# Reading a minibinder's interface with a bacterial multidrug transporter

The target is a bacterial protein annotated as a multidrug transporter, though the sequence here may be just one domain of it. The binder is a helical minibinder of 91 residues. Nothing below is measured: every structure and every outcome is a computed prediction.

Target sequence: MISERDWKLFRKRLPEWQERHMQALLDEYVAIIAGDGNPSTKFWKLEGRLKKDVRHVGVQAEMSRSRMDLNLLCLLREKAITTSDLDGFSDELKTYLADLQK

Starting design: SNLFEYPEDLVFYIRQAVLSVEEGEEIKKEILKAAEENDKDALIKATEKLFRLYFPNANKDAVDKVIADMREAVENHFEKVRKLVLKELSQ

In silico complex, binder last:
């Protein structure tokens, strides 16, 4: 069962995590644009990355209480957050997530 | 409690796992085929393969619980899961 404390904290942090993640993606896109290779190769690599990345939780997750656990698992798997980002969440939730991320 | 209480949450998670797992596109095709063929057992088997690759280093009991939750969701709501799979994964 999702605690009110964990849900309140998630609502506060999710927008910050998404902005951080999208900045990291933008930095990778700049590296693609500036990198080696033919313009056509870089163009289609960028398009492929954008198409894939827009589907990830770090970019488009909605503020959903019922999906909070699923969204946290996805964010960890995508490396949009790390276990240190979970400071302040309940020990029960952190243990559950850690068991799936070992 | 069941991680996939709502069929929409199961299908959402399948989609996210497809994006994250190297074999994801291949397994997506298996899941779509099972849904098209109305094959519940094939759908469960392909989804299990996907989730085990999504959690390769996880505690075994934790992964087994995720798989059990998925199986229960498919067993109880197969028609809705099937339709959602065809709608959400066929892009």
């Amino acid at each position: 069962m999702i605690s009110e404390r964990d849900w309140k904290l998630f609502r506060k942090r999710l927008p910050e995590w998404q902005e951080r993640h999208m900045q990291a993606l933008l930095d990778e896109y700049v590296a693609i644009i500036a990198g080696d290779g033919n313009p056509s190769t870089k163009f289609w690599k960028l398009e492929g990355r954008l198409k894939k990345d827009v589907r990830h939780v770090g970019v488009q997750a909605e503020m959903s209480r019922s999906r909070m656990d699923l969204n946290l698992l996805c964010l960890l798997r995508e490396k949009a957050i790390t276990t240190s980002d979970l400071d302040g969440f309940s020990d029960e939730l952190k243990t559950y997530l850690a068991d799936l991320q070992k | 409690s069941n991680l996939f209480e709502y069929p929409e949450d199961l299908v959402f998670y399948i989609r996210q796992a497809v994006l994250s797992v190297e074999e994801g596109e291949e397994i997506k095709k298996e899941i779509l085929k099972a849904a098209e063929e109305n094959d519940k057992d094939a759908l469960i088997k392909a989804t299990e393969k996907l989730f085990r690759l999504y959690f390769p280093n996880a505690n075994k009991d934790a992964v087994d619980k995720v798989i059990a939750d998925m199986r229960e969701a498919v067993e109880n709501h197969f028609e809705k899961v099937r339709k959602l799979v065809l709608k959400e994964l066929s892009q």

The binder meets the target in two regions. In the first, its helix 1 lays D9, F12, Y13, Q16, L19 and S20 along a surface that includes target R55, V57, R67, L70, C74 and R77, with binder L3 joining from a loop. In the second, binder Y54 in helix 3 meets target R77, while the following loop and helix 4 gather around target D99 and L100.

Each design is made from the parent, meaning the best design so far, and is compared with it. Mutations are always in the binder, and target residues are always marked as such.

## 1. A58G

A58, in the loop after helix 3, rests against target L100. Claim: the A58G variant is a better binder than the parent. Agree or disagree?

Prediction: Agree, it is expected to bind better, and it becomes the parent.

G58 only grazes target D99 and L100, so added contact cannot explain the gain. Glycine allows backbone angles that are awkward for alanine, which may help the loop settle.

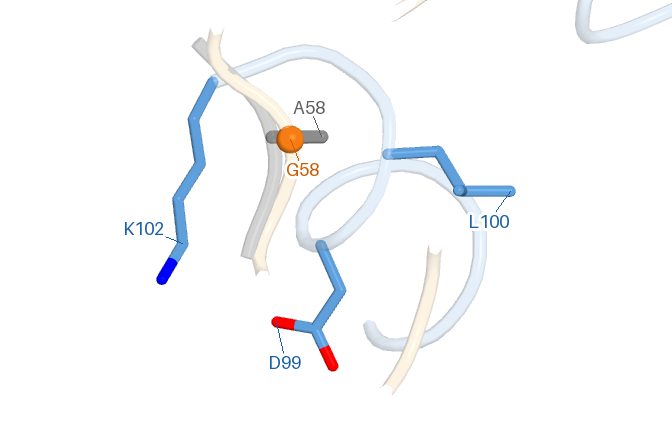
A58G beside target D99, L100 and K102, with the old side chain in gray, the new one in orange and target residues in blue. Throughout, dashed lines are the polar contacts of just the one model drawn; some don't hold up in repeat predictions, and the text doesn't count them.

## 2. Y54W

Y54 lies against target R77 and makes a backbone hydrogen bond to it. After Y54W, how well does this binder bind?

Prediction: Probably less well than before, so Y54 stays.

Tryptophan keeps those interactions and also reaches target C74. However, binder Y13 loses target C74, binder Y6 loses target S66, and binder S20 drops its hydrogen bond to target R77. The larger ring may crowd helix 1.

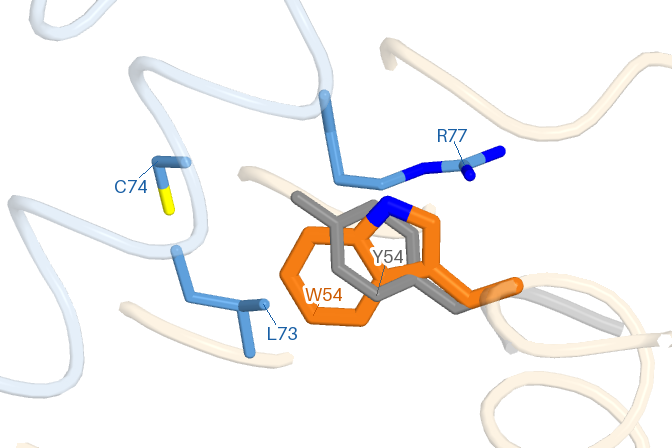
Y54W with target L73, C74 and R77.

## 3. Y13E and N57E

Y13, in helix 1, covers target L70, L73 and C74, while loop residue N57 touches target K102. Does changing both to glutamate leave binding intact?

Prediction: No, modelled binding is severely impaired, and the parent stands.

The binder can no longer be placed reliably on the target, so there are no new contacts to read. Burying a charge at position 13 against a hydrophobic patch is a plausible cause, though this design does not separate the mutations.

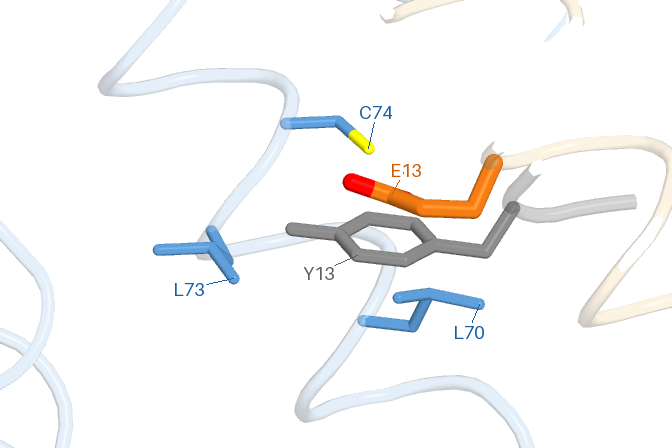
Y13E with target L70, L73 and C74.

## 4. L3A

L3, in the N-terminal loop, leans on target L70. Does L3A weaken or strengthen the association with the target?

Prediction: It weakens the computed association, so L3 stays.

Alanine makes no lasting contact. Binder F4 also loses target L70, binder Y13 loses target C74, and binder Q16 loses a hydrogen bond to the backbone of target R55. Leucine's reach probably helps seat this end of the binder.

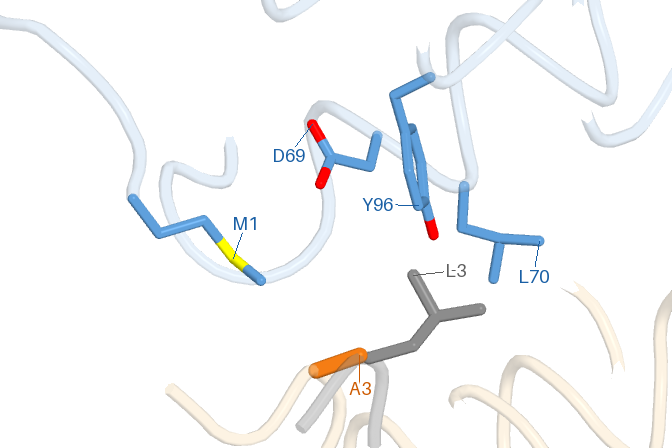
L3A with target M1, D69, L70 and Y96.

## 5. D9M and F12D

In helix 1, D9 touches target R67 and L70 and forms a salt bridge with that arginine. F12 sits against target V57 and R67. What's the binding outcome of D9M with F12D?

Prediction: A reduction in expected binding. Neither mutation is kept.

D12 takes over the salt bridge and M9 touches target R67, but these positions no longer cover target V57 or L70. Binder Y6 also loses target S66. Relocating the charge seems not to repay the lost hydrophobic contact, though either mutation could be responsible.

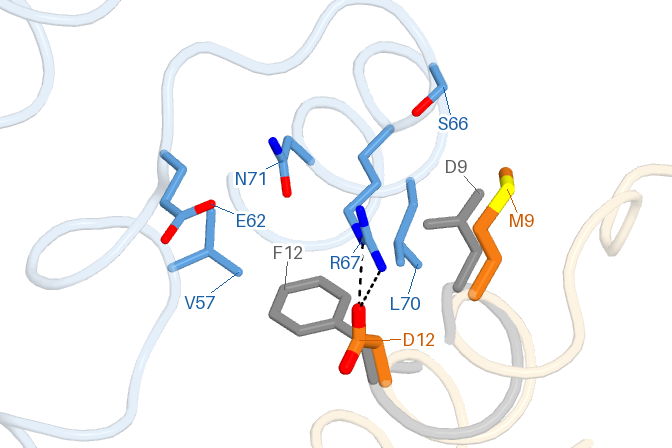
D9M and F12D with target residues including V57, R67 and L70.

## 6. L19V

L19, farther along helix 1, nestles against target R55 and H56. Claim: the L19V variant binds better than the parent. Agree or disagree?

Prediction: Disagree; it is predicted to bind far worse, and L19 stays.

Valine reaches only target R55. Binder F12 and Q16 both come away from target V57, and binder Y6 from target S66. Being shorter and less suited to a helix than leucine, valine may disturb the seating of helix 1 as a whole.

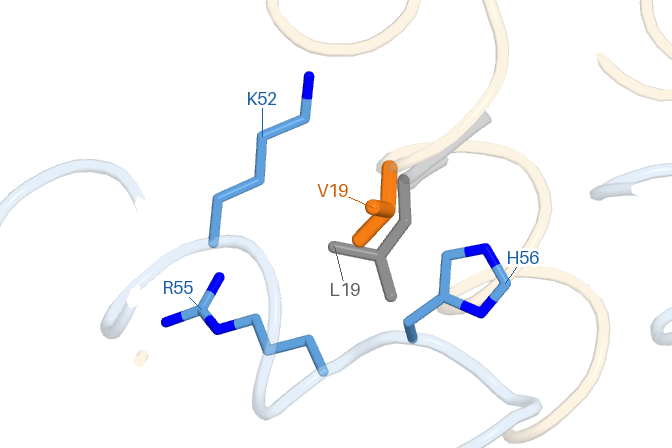
L19V with target K52, R55 and H56.

## 7. F55L and N57E

In the loop after helix 3, F55 contacts target L73 and L100, and N57 contacts target K102. After F55L and N57E, how well does this binder bind?

Prediction: Probably better than before. Both mutations pass into the new parent.

L55 keeps target L100, while E57 merely brushes target Q101 and K102. Binder F12 gains target L70, although some other contacts go, including the hydrogen bond from binder S20 to target R77. Leucine may fit more easily, and glutamate may suit the nearby lysine, but neither can take the credit alone.

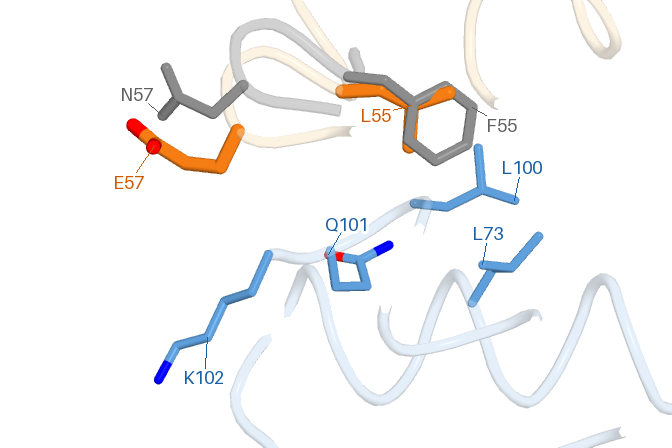
F55L and N57E with target L73, L100, Q101 and K102.

## 8. L3A in the current parent

With L55 and E57 in place, L3 still rests on target L70. Does L3A leave binding intact in this setting?

Prediction: No, it greatly impairs predicted binding. L3 is retained.

A3 only skims target L70 and Y96. Binder L55 gains target L73, but binder F12, Y13 and A62 lose target L70, C74 and L100, respectively. A loss in two different parents suggests that this leucine steadies more than its own corner.

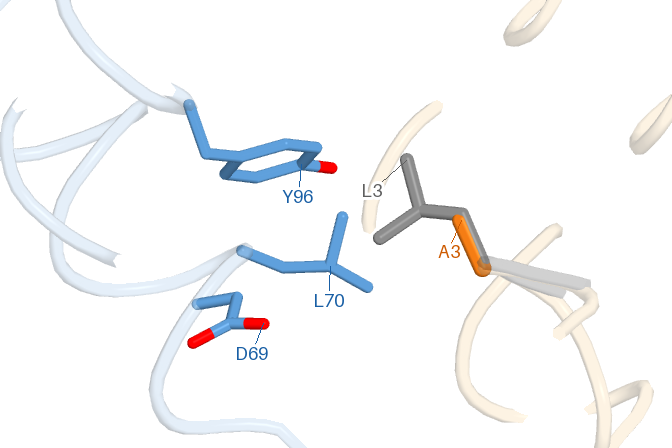
L3A with target D69, L70 and Y96.

## 9. Q16K and E57N

Q16, in helix 1, lies against target V57 and C74, while E57 hovers at the edge of target Q101 and K102. Does Q16K with E57N weaken or strengthen the association?

Prediction: It sharply weakens the modelled association, and the pair is dropped.

K16 keeps glutamine's contacts and hydrogen bonds to the backbone of target R55, while N57 regains target K102. Binder F12 loses target V57, but the contacts hardly explain so large a fall. One possibility is that lysine's charge is costly in a partly buried site near an arginine.

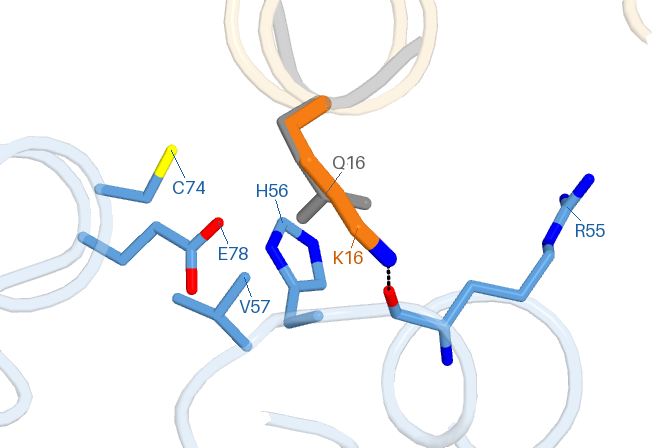
Q16K with target R55, H56, V57, C74 and E78.

## 10. Y13L

From helix 1, Y13 spans target L70, L73 and C74. What's the binding outcome of Y13L?

Prediction: An improvement in computed binding. This design becomes the parent.

L13 itself touches only target L70, but binder F12 now reaches target C74, and binder Y54 and L55 both reach target L73. A smaller side chain that is still hydrophobic appears to let its neighbors close in on the patch.

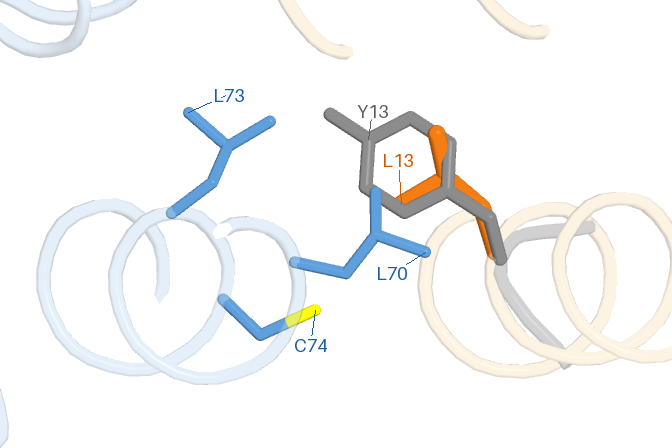
Y13L with target L70, L73 and C74.

## 11. R82K

R82, in helix 4, has no persistent contact with the target. Claim: the R82K variant is a better binder than the parent. Agree or disagree?

Prediction: Disagree; expected binding is about equal, and R82 stays.

K82 also sits clear of the target and keeps the positive charge, which probably explains the indifference. Binder R15 comes near the similarly charged target R55 with no evident cost.

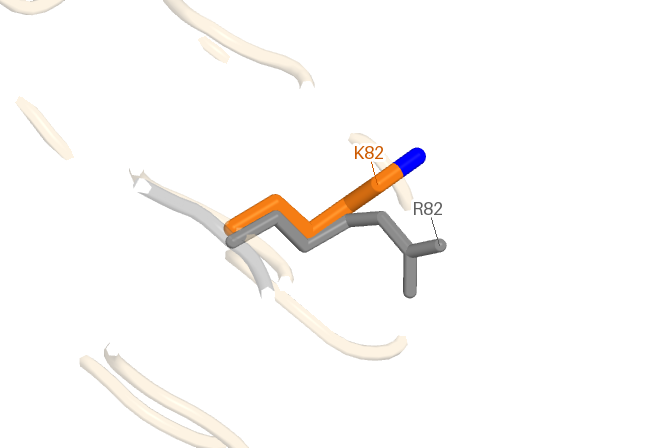
R82K, with no target residue close enough to draw.

## 12. A62W

A62, in helix 4, tucks against target D99 and L100. After A62W, how well does this binder bind?

Prediction: Probably far less well than before, so A62 stays.

W62 contacts target L73 and L100 and hydrogen bonds to the backbone of target Y96, and binder P56 gains target L100. But binder L55 and V66 lose that leucine, and the backbone hydrogen bond between binder N59 and target D99 disappears. The bulky ring likely wedges open a snug junction.

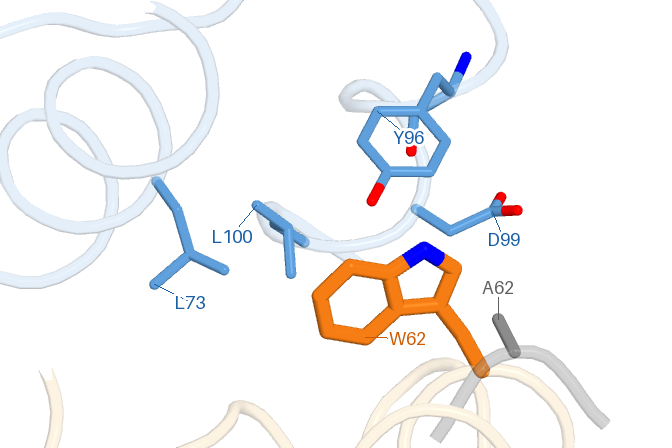
A62W with target L73, Y96, D99 and L100.

## 13. F12Y

F12, in helix 1, now contacts target V57, R67, L70 and C74. Does F12Y leave binding intact?

Prediction: Yes, modelled binding is essentially untouched. The parent keeps F12.

Y12 lies against target R67 and N71 and hydrogen bonds to the latter, giving up the other contacts. Binder R15 again approaches target R55. The polar gain may roughly balance the hydrophobic loss.

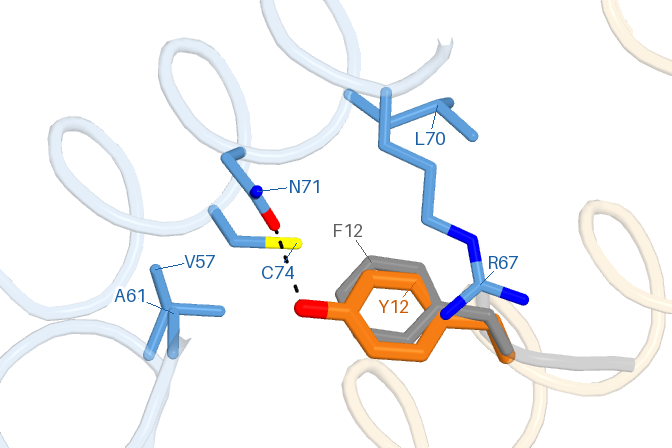
F12Y with target residues including V57, R67, L70, N71 and C74.

## 14. A46S and E57N

A46, in helix 3, makes no regular target contact, and loop residue E57 just brushes target K102. Does A46S with E57N weaken or strengthen the association?

Prediction: It is expected to do neither, and the parent stands.

S46 stays off the interface, N57 settles against target K102, and binder F12 loses target C74. Unless the mutations cancel, position 57 accepts either residue. That hints that its partner mutations mattered more in designs 3, 7 and 9.

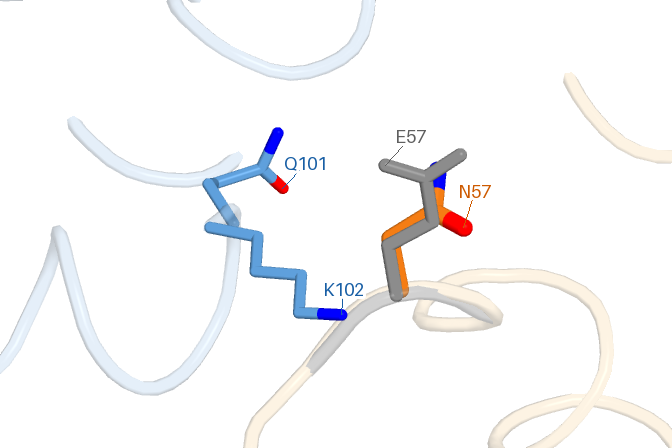
E57N with target Q101 and K102.

## 15. N2S and A68S

Neither N2, in the N-terminal loop, nor A68, in helix 4, consistently touches the target. What's the binding outcome of changing both to serine?

Prediction: No meaningful shift in computed binding. Neither is carried forward.

Both serines remain outside the interface, which is probably why they matter little. Elsewhere, binder L3 and E57 pick up target Y96 and K102, respectively, while binder F12 loses target C74.

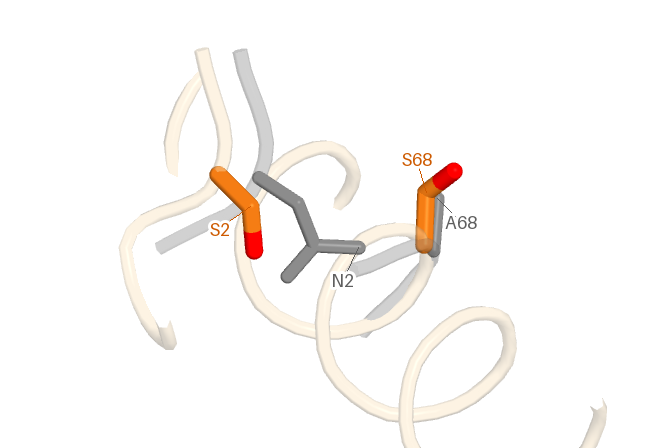
N2S and A68S, with no target residue near enough to show.

## 16. Y54F

Y54, in helix 3, now touches target L73 as well as target R77, its backbone hydrogen bond partner. Claim: the Y54F variant binds better than the parent. Agree or disagree?

Prediction: Disagree; predicted binding is about equal, and Y54 stays.

F54 preserves these interactions and gains target C74 as binder F12 loses it. Binder L53 adds a backbone hydrogen bond to target R77. The hydroxyl looks dispensable, and the contrast with tryptophan suggests that ring size matters more.

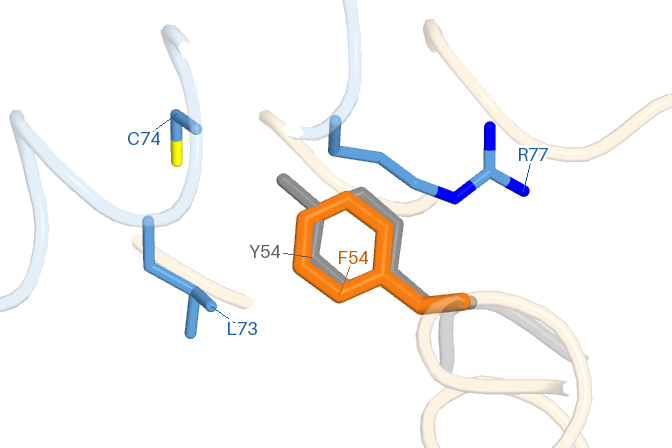
Y54F with target L73, C74 and R77.

## 17. L53A and A73M

L53, in helix 3, has only glancing contact with target R77, and A73, in helix 4, is off the interface. After L53A and A73M, how well does this binder bind?

Prediction: Probably about as well as before. The parent is unchanged.

Neither new side chain engages the target any more than the old one. Binder L3 gains target D69 and Y96, and binder E8 makes a backbone hydrogen bond to target R67. These gains may offset binder F12 and A62 losing target C74 and L100, respectively.

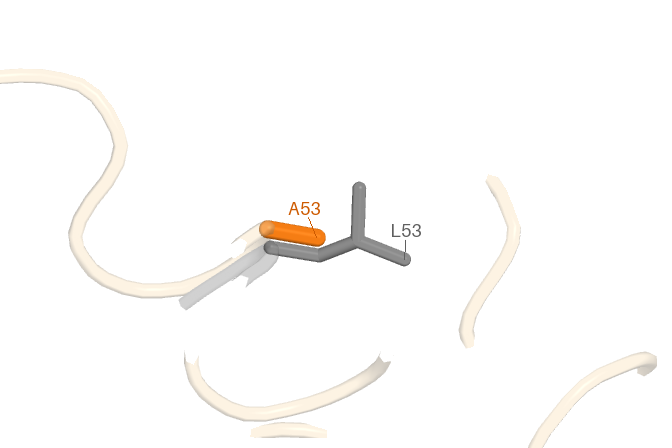
L53A, with no target residue close enough to draw.

## 18. L53A and A68S

Here the change at L53, on the fringe of target R77, is paired with one at A68, away from the interface in helix 4. Does L53A with A68S leave binding intact?

Prediction: Yes, expected binding is essentially the same, and the parent remains.

A53 still grazes target R77, and S68 finds no stable partner on the target. Binder Q16 gains hydrogen bonds to the backbone of target R55 and V57, while binder F12 loses target C74. Both mutations have now been tolerated in different pairings, suggesting that these positions are peripheral.

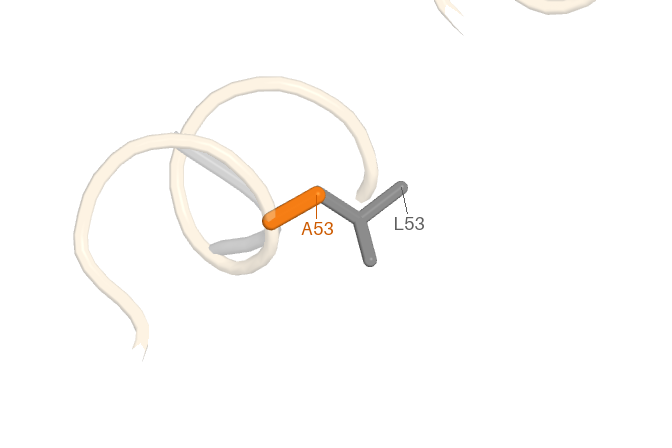
L53A, with no target residue within drawing range.

## The final design and what the target wants

The best design overall is design 10, which carries Y13L, F55L, N57E and A58G. It is predicted to bind far better than the starting design, and its interface is modelled with confidence.

Final design: SNLFEYPEDLVFLIRQAVLSVEEGEEIKKEILKAAEENDKDALIKATEKLFRLYLPEGNKDAVDKVIADMREAVENHFEKVRKLVLKELSQ

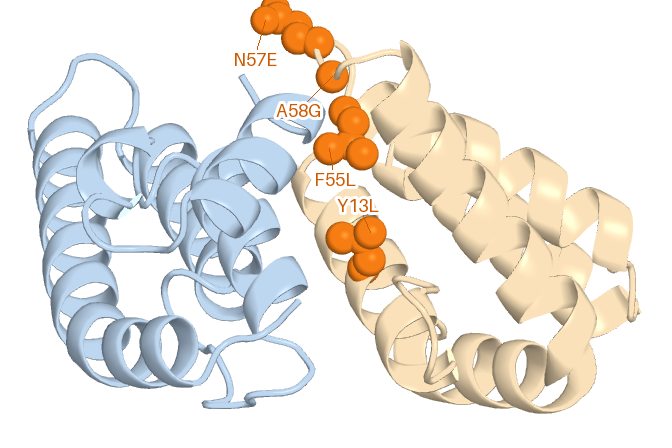
The whole final complex, with the target in pale blue, the binder in pale orange and side chains that differ from the start as orange spheres.

The predictions favor close hydrophobic cover of target V57, L70, L73 and C74. On the binder, that means leucine at 3 and 13, and phenylalanine or tyrosine at 12 and 54. They also favor keeping the salt bridge from D9 to target R67, neutral Q16 over target V57 and C74, and L19 against target R55 and H56, where its backbone also hydrogen bonds to target K52. Binder S20 and Y54 meet target R77.

Around target L100, the predictions favor compact residues: L55, A62 and V66 for contact, and glycine at 58 in the loop. Binder N59 needs room for its backbone hydrogen bond to target D99. Binder positions 2, 46, 53, 57, 68, 73 and 82 appear to tolerate the substitutions tried.

The predictions argue against shortening L3 or L19 and against tryptophan at 54 or 62. Charges at 12, 13 and 16 also look unfavorable, although each was tried only alongside another mutation. On this target, the modelled fit of a residue's neighbors seems to matter as much as the contacts it makes itself.